Mutating a minibinder against a Thoeris anti-defense 2-like protein

The starting design is an 84-residue minibinder that rests two helices and a pair of strands against its target, a Thoeris anti-defense 2-like domain-containing protein. All structures and binding effects here are computed; none is measured.

Starting design: SEAEEIGRIEAGILQTAMAQDPKKAKKLMELFKNGDLKEAMKLIRELVDKYALHYLDENGNIVNLTKDSPEIKALMAELEKDAQ

Target: MDIGYARDLIKQGKKAARKGWNGSNMFIYYVPAASYPPVTDVAKEAFGGEDVPYREYVALKTAQGDVATWSPSGSDFLADDWVEVTEGGN

Modelled complex:
């Protein structure tokens, strides 16, 4: 499936990957913009009773197991090997 | 500031847990809302151990969280203090 399929999947809260990533346990997911109330007393004071804002981004779970921000390469943009990553194959 | 960073770590845990395990992320939010901070700390440790959690720093850069990271230790210290 193309990158439009991958985009639609992650916007639904699902995970997407390229088949060409060859079982590296890599996937992308969407992190929506949101705001969260501070929890600790120090954070409440620092934010003056306002929520902590977060911008939206696309995250990549890397082969090493950590996370980076993700942008499609030209080959990712043109690729037709996009698939959903399911909980069983996460 | 360090206090603002703590707030970003809290929010980042909720946000990235919501992306990876919405059921447990909602449970964590409920524990925070109810002031069940010791149970919240337990759940944070579980989530950090199971998932690749992170937060965004003041410059918008991803900082990855592990059970041994200084960011998690700093958050746990503040939660423990508030729980007393």
């Amino acid at each position: 499936m193309d990158i439009g399929y991958a985009r639609d999947l992650i916007k639904q809260g699902k995970k997407a990957a390229r088949k060409g990533w060859n079982g590296s346990n890599m996937f992308i997911y969407y992190v929506p913009a949101a705001s969260y109330p501070p929890v600790t007393d120090v954070a409440k004071e620092a934010f003056g009773g306002e929520d902590v804002p977060y911008r939206e981004y696309v995250a990549l779970k890397t082969a090493q197991g950590d996370v980076a921000t993700w942008s499609p390469s030209g080959s990712d943009f043109l690729a037709d090997d996009w698939v959903e990553v399911t909980e069983g194959g996460n | 500031s360090e206090a603002e960073e703590i707030g970003r770590i809290e929010a980042g845990i909720l946000q990235t847990a919501m992306a990876q395990d919405p059921k447990k992320a909602k449970k964590l939010m409920e524990l925070f809302k109810n002031g069940d901070l010791k149970e919240a700390m337990k759940l944070i440790r579980e989530l950090v151990d199971k998932y690749a959690l992170h937060y965004l720093d003041e410059n918008g850069n991803i900082v990855n969280l592990t059970k041994d990271s200084p960011e998690i230790k700093a958050l746990m210290a503040e939660l423990e203090k508030d729980a007393q």

The binder's first helix lies across a largely aromatic surface that includes target Tyr29, Tyr36, Phe47 and Tyr54. Its first and fourth helices meet the target stretch from Val39 to Val42, while its strands reach target Tyr54, Tyr57 and Val67. Mutations are always in the binder. Each mutant is made from and compared with the current lead, the best design so far, initially the starting design.

Mutant 1 carries G7L and A11Y. Binder Gly7 grazes target Ala43, Phe47 and Val52, and binder Ala11 sits against target Tyr36, Val52 and Tyr54. Which way does predicted binding move?

Result: Downward. The leucine packs more fully and the tyrosine hydrogen-bonds to the target backbone, but binder Gln15 and Leu56 lose hydrogen bonds to target Tyr36 and Tyr54, respectively. The added bulk may displace neighbouring contacts.

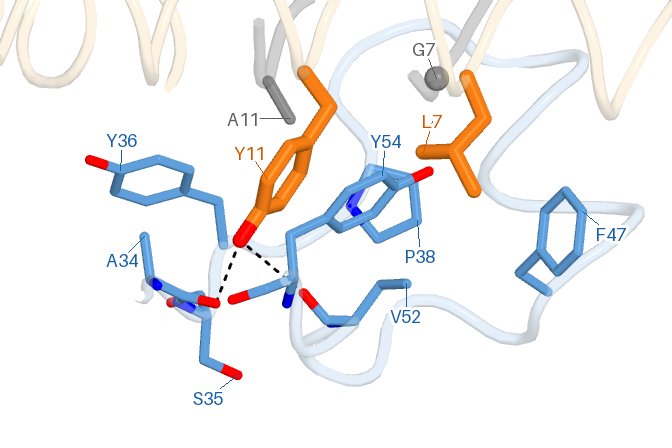
G7L and A11Y near target Tyr36, Phe47 and Tyr54, with old side chains gray, new ones orange and target residues blue. Dashes in these pictures mark polar contacts in a single prediction; a bond that most other predictions lack is treated as absent in the text.

Mutant 2 combines I6Y, I62Y and E78S. Binder Ile6 and Glu78 touch target Thr40 and Val42, and binder Ile62 lies along target Val67, Ala68 and Thr69. What is the predicted consequence for binding?

Result: Greatly reduced binding, with no reliable placement on the target. The tyrosines may be too large, though no single mutation can be blamed.

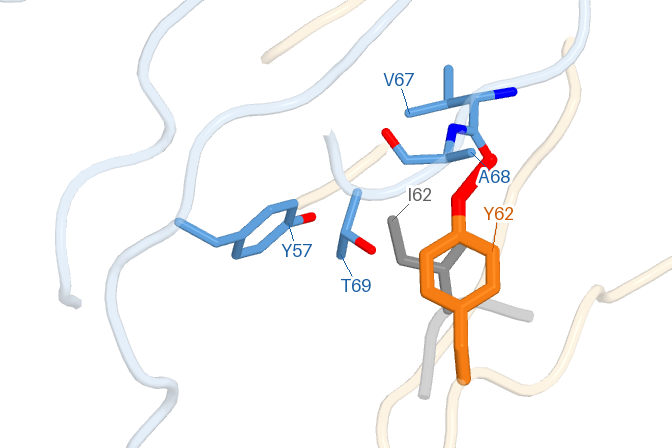
I62Y beside target Tyr57, Val67, Ala68 and Thr69.

Mutant 3 has R8K, L56V and L79K. Binder Arg8 brushes target Val52 and Tyr54, binder Leu56 contacts target Tyr54, Arg55 and Tyr57, and binder Leu79 meets target Thr40. Would it bind more weakly than the current lead, or more strongly?

Result: Much more weakly, the prediction says, and the bound arrangement is uncertain. Shortening one leucine and replacing another with a charged residue may cost hydrophobic packing.

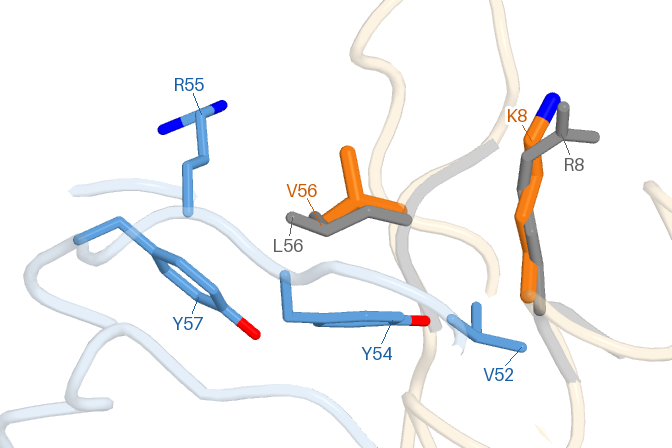
L56V and R8K overlaid on the earlier design's pose, near target Val52, Tyr54, Arg55 and Tyr57.

Mutant 4 pairs L56F with L75A. Binder Leu56 nestles among target Tyr54, Arg55 and Tyr57, while binder Leu75 only skims target Thr40. Is the pair likely to harm binding?

Result: No, it is predicted to help, and this becomes the current lead. Binder Phe56 keeps the backbone hydrogen bond to target Tyr54, touches both tyrosines and trades target Arg55 for Thr69. Binder Ala19 and Gln20 gain packing, while a few other contacts go. A ring plausibly suits these aromatic neighbours, though L75A could contribute.

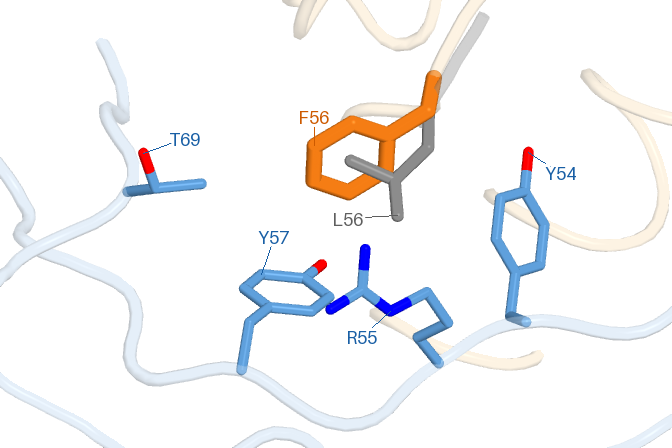
L56F among target Tyr54, Arg55, Tyr57 and Thr69.

Mutant 5 carries E10Q, A19G and D82E. Binder Glu10 hydrogen-bonds to the backbone of target Val39 and Thr40, and binder Asp82 to that of target Asp41. Binder Ala19 touches target Tyr29 and Val31. Which way does predicted binding move?

Result: Sharply downward, with no dependable complex. Glutamine may hold the target loop less well than glutamate, and glycine may loosen the helix.

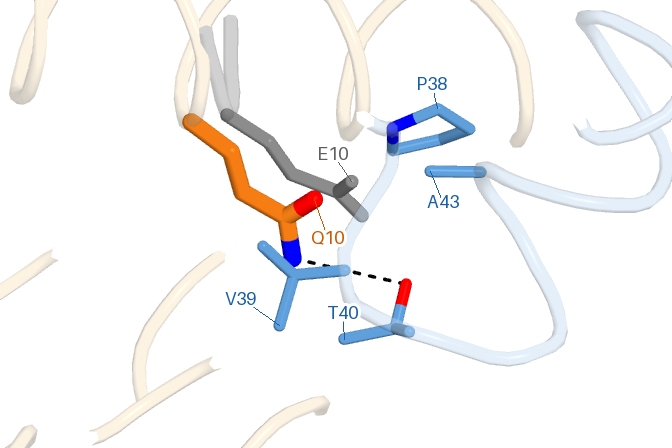
E10Q beside target Pro38, Val39, Thr40 and Ala43.

Mutant 6 combines G7A, Q15A and F56L. Binder Gly7 lies near target Ala43 and Phe47. Binder Gln15 touches target Val31, Tyr36 and Tyr54 and bonds to the target backbone, and binder Phe56 meets target Tyr54, Tyr57 and Thr69. What is the predicted consequence?

Result: Essentially unaltered binding, so the current lead stays. Binder Ala7 packs against target Ala43 and Phe47, while binder Ala15 keeps the tyrosine contacts without the hydrogen bonds. Gains and losses may cancel.

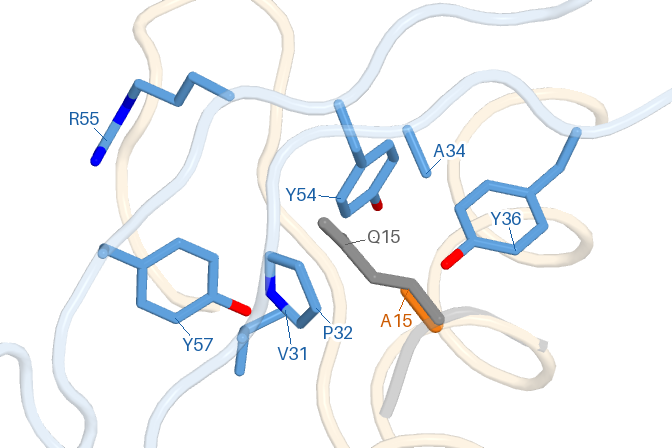
Q15A near target Val31, Pro32, Tyr36 and Tyr54.

Mutant 7 has M29L and I62R. Binder Met29 touches target Tyr36, and binder Ile62 rests on target Val67 and Ala68. Would binding be weaker or stronger?

Result: Far weaker, by prediction, and the binder cannot be placed with confidence. A charged arginine probably suits this nonpolar patch poorly, although M29L may share the blame.

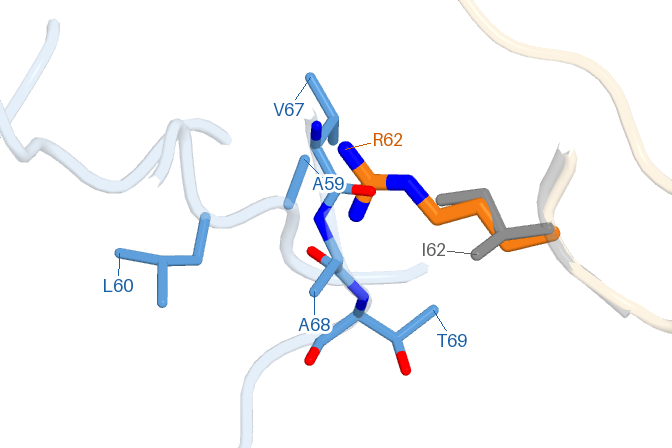
I62R overlaid on the earlier design's pose, near target Val67, Ala68 and Thr69.

Mutant 8 introduces A3F, E10Y and A19Y. Binder Ala3 touches target Val42, binder Glu10 bonds to target Val39 and Thr40, and binder Ala19 meets target Tyr29 and Val31. Are these mutations likely to harm binding?

Result: Yes, severe harm is predicted, and no trustworthy arrangement emerges. Losing the glutamate's hydrogen bonds or crowding the alanine sites could each explain it.

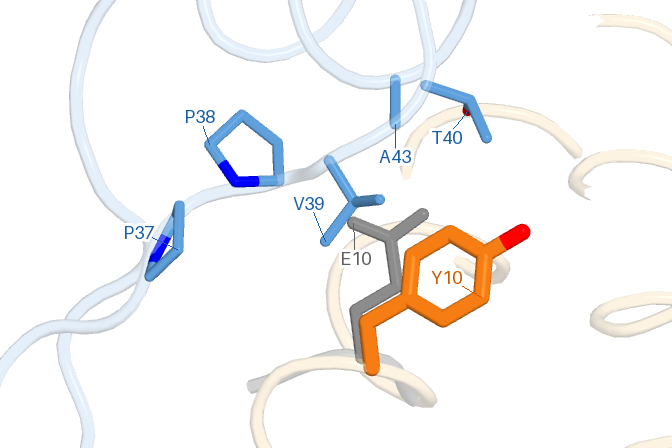
E10Y near target Pro38, Val39 and Thr40.

Mutant 9 pairs L37A with E78D. Binder Leu37 hardly reaches target Val39, and binder Glu78 leans on target Thr40 and Val42. Which way does predicted binding move?

Result: Steeply downward. The aspartate keeps both partners and the alanine loses only a marginal touch, so the contacts do not explain the drop.

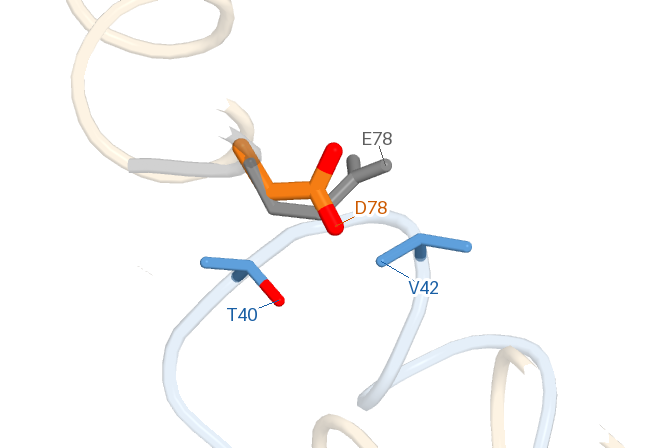
E78D beside target Thr40 and Val42.

Mutant 10 carries K24R, E58K and I72L, in the binder's second helix, a loop and the fourth helix. None of the original residues touches the target steadily. What is the predicted consequence?

Result: Enhanced binding, and all three mutations enter the current lead. The new residues also lack steady target contacts, leaving the gain unexplained. An effect on the binder's fold or charge is possible.

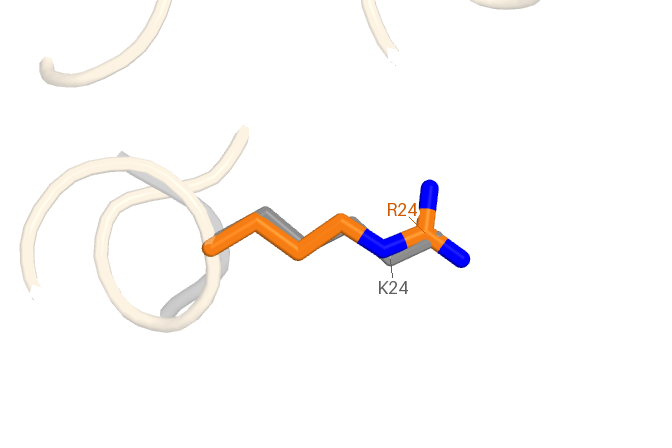
K24R, with no target residue close enough to draw.

Mutant 11 combines E10Q, A52E and E78M. Binder Glu10 bonds to target Val39 and Thr40, binder Ala52 grazes target Tyr29, Gly65 and Val67, and binder Glu78 touches target Thr40 and Val42. Would binding be weaker or stronger?

Result: Much weaker binding is expected. Binder Glu52 gains a salt bridge to target Lys61 and the methionine keeps the old packing, but binder Gln10 lacks the bond to the backbone of target Thr40. Both mutants containing E10Q fare badly, suggesting that this loop prefers a carboxylate, though neither isolates the change.

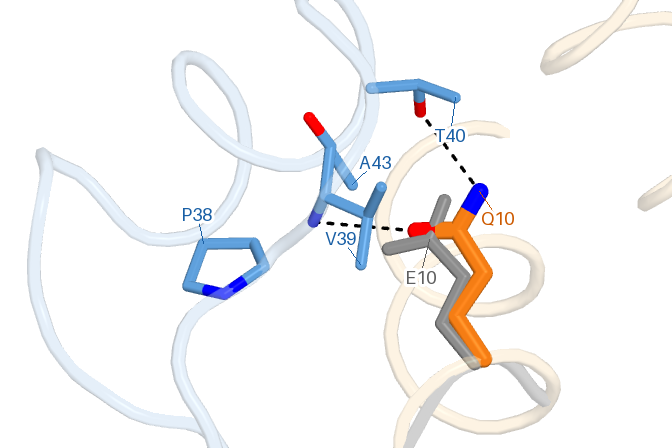
E10Q with target Pro38, Val39, Thr40 and Ala43.

Mutant 12 has F56Y, I62F and D82H. Binder Phe56 contacts target Tyr54, Tyr57 and Thr69, binder Ile62 meets target Val67 and Ala68, and binder Asp82 sits by the like-charged target Asp41. Is the combination likely to harm binding?

Result: Yes, the predicted harm is large. Yet the tyrosine hydrogen-bonds to target Arg55, the new phenylalanine adds target Tyr57 and Thr69, and the histidine bonds to target Asp41. Binder position 56 loses target Thr69, which may matter, but the contacts explain little.

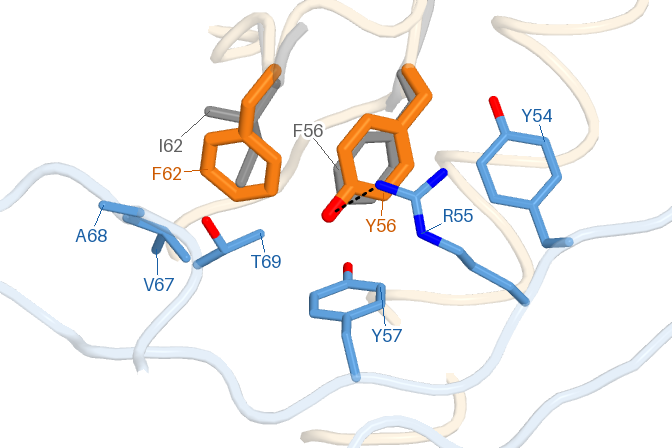
F56Y and I62F near target Tyr54, Arg55, Tyr57, Val67 and Thr69.

Mutant 13 pairs N64Y with E78V. Binder Asn64 touches target Asp66 and hydrogen-bonds to the backbone of target Val67, while binder Glu78 contacts target Thr40 and Val42. Which way does predicted binding move?

Result: Far downward. The tyrosine bonds to the backbone of target Gly65 instead, and binder Val78 and Ile6 both lose target Val42. The shifted bond or the thinner packing could be responsible.

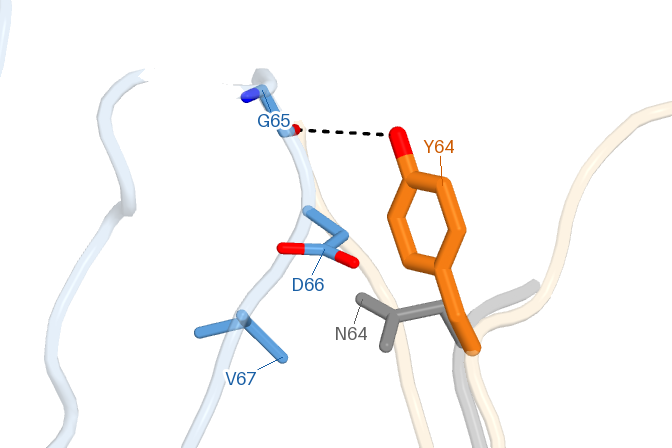
N64Y beside target Gly65, Asp66 and Val67.

Mutant 14 makes two reversions, F56L and K58E. Binder Phe56 lies against target Tyr54, Tyr57 and Thr69, and binder Lys58 has no steady target partner. What is the predicted consequence?

Result: Reduced binding. The leucine trades target Thr69 for Arg55, and binder positions 8 and 56 lose their backbone hydrogen bonds to target Tyr54. This fits a preference for phenylalanine, though the charge reversal may also count.

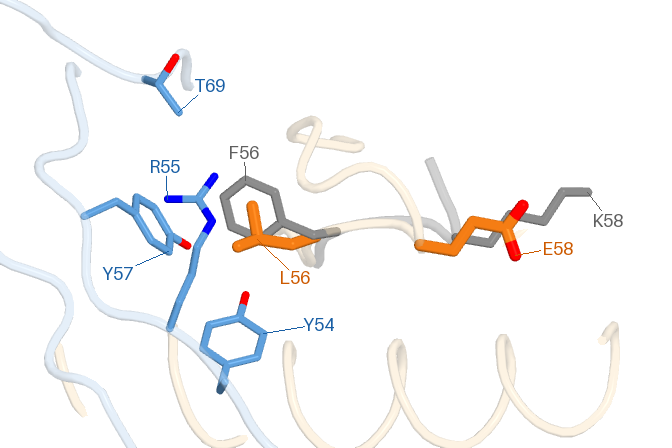
F56L and K58E, with target Tyr54, Arg55, Tyr57 and Thr69.

Mutant 15 carries A3Y and F56Y. Binder Ala3 touches target Val42, and binder Phe56 spans target Tyr54, Tyr57 and Thr69. Would binding be weaker or stronger?

Result: Far weaker, as modelled. Binder Tyr3 keeps target Val42 but binder Ile6 loses it, and binder Tyr56 again swaps target Thr69 for Arg55. The hydroxyl may redirect the ring, although F56Y is never tested alone.

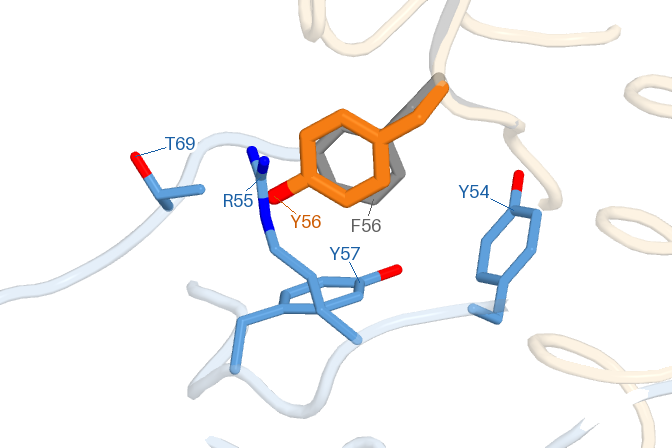
F56Y among target Tyr54, Arg55, Tyr57 and Thr69.

Mutant 16 combines E4D and Q15F. Binder Glu4 rests on target Phe47. Binder Gln15 fits among target Val31, Tyr36 and Tyr54 and bonds to the backbone of target Pro32. Is the pair likely to harm binding?

Result: Yes, a large loss is predicted, with no convincing bound structure. Since a mutant with alanine at binder position 15 holds level, crowding seems likelier than the missing hydrogen bond alone. The shorter aspartate may also hurt.

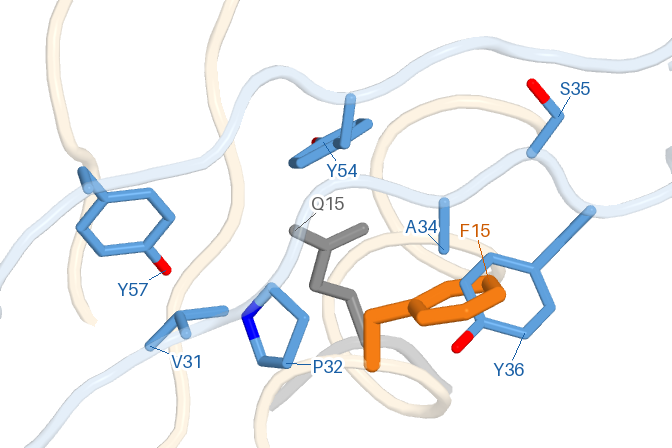
Q15F overlaid on the earlier design's pose, near target Val31, Pro32, Tyr36 and Tyr54.

Mutant 17 has T16S and A75L. Binder Thr16 just brushes target Tyr57, and binder Ala75 makes no lasting target contact. Which way does predicted binding move?

Result: Upward, and both mutations are kept. The serine has no steady target contact and the restored leucine only skims target Thr40. However, binder Ile6 regains target Thr40 and binder Gln20 hydrogen-bonds to target Tyr29, while binder Asp82 loses target Thr40. The benefit may be indirect.

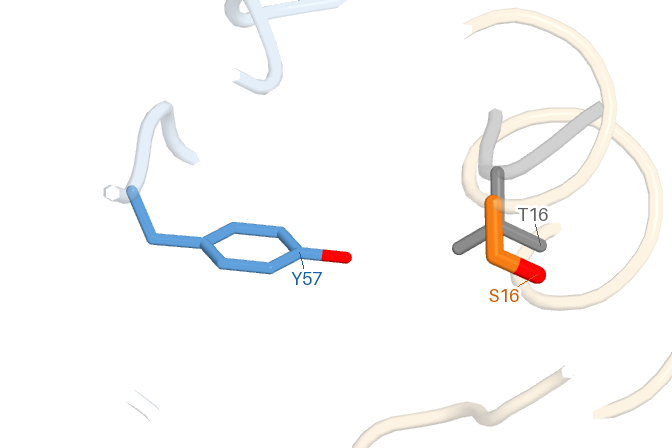
T16S near target Tyr57.

Mutant 17 is the best design overall, predicted to bind far better than the start. Its net mutations are T16S, K24R, L56F, E58K and I72L, and its interface is modelled with confidence.

Final design: SEAEEIGRIEAGILQSAMAQDPKRAKKLMELFKNGDLKEAMKLIRELVDKYALHYFDKNGNIVNLTKDSPELKALMAELEKDAQ

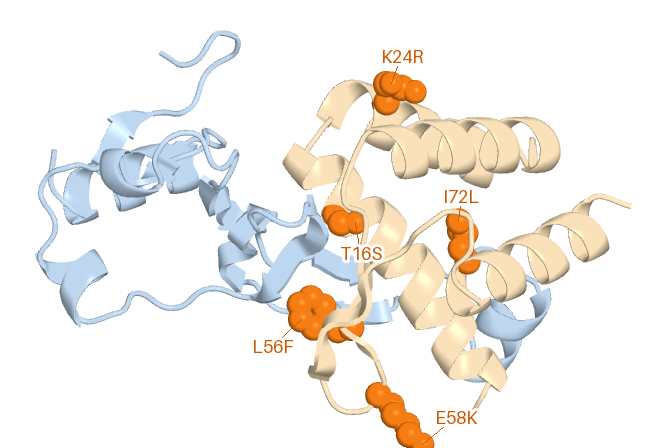
The final complex, with the target pale blue, the binder pale orange and side chains that differ from the start as orange spheres.

The predictions favor phenylalanine at binder position 56, against target Tyr54, Tyr57 and Thr69, and glutamate at binder position 10, bonding to the target loop at Val39 and Thr40. Along the strands they favor binder His54 bonding to target Tyr57, a moderately sized nonpolar Ile62, and Asn64 bonding to the backbone of target Val67. Binder Ile6, Glu78, Leu79 and Asp82 cover target Thr40 to Val42, while small alanines at binder positions 3, 11 and 19 and a slender Gln15 let the first helix lie close.

They disfavor bulky rings along that helix's contact face, rings or arginine at binder position 62, and tyrosine at binder positions 56 and 64. Every mutant replacing binder Glu10 or Glu78 is predicted to bind much worse, though mutations always come in groups, so each preference is an inference. Extra contacts alone do not ensure better predicted binding, and changes away from the interface can improve it.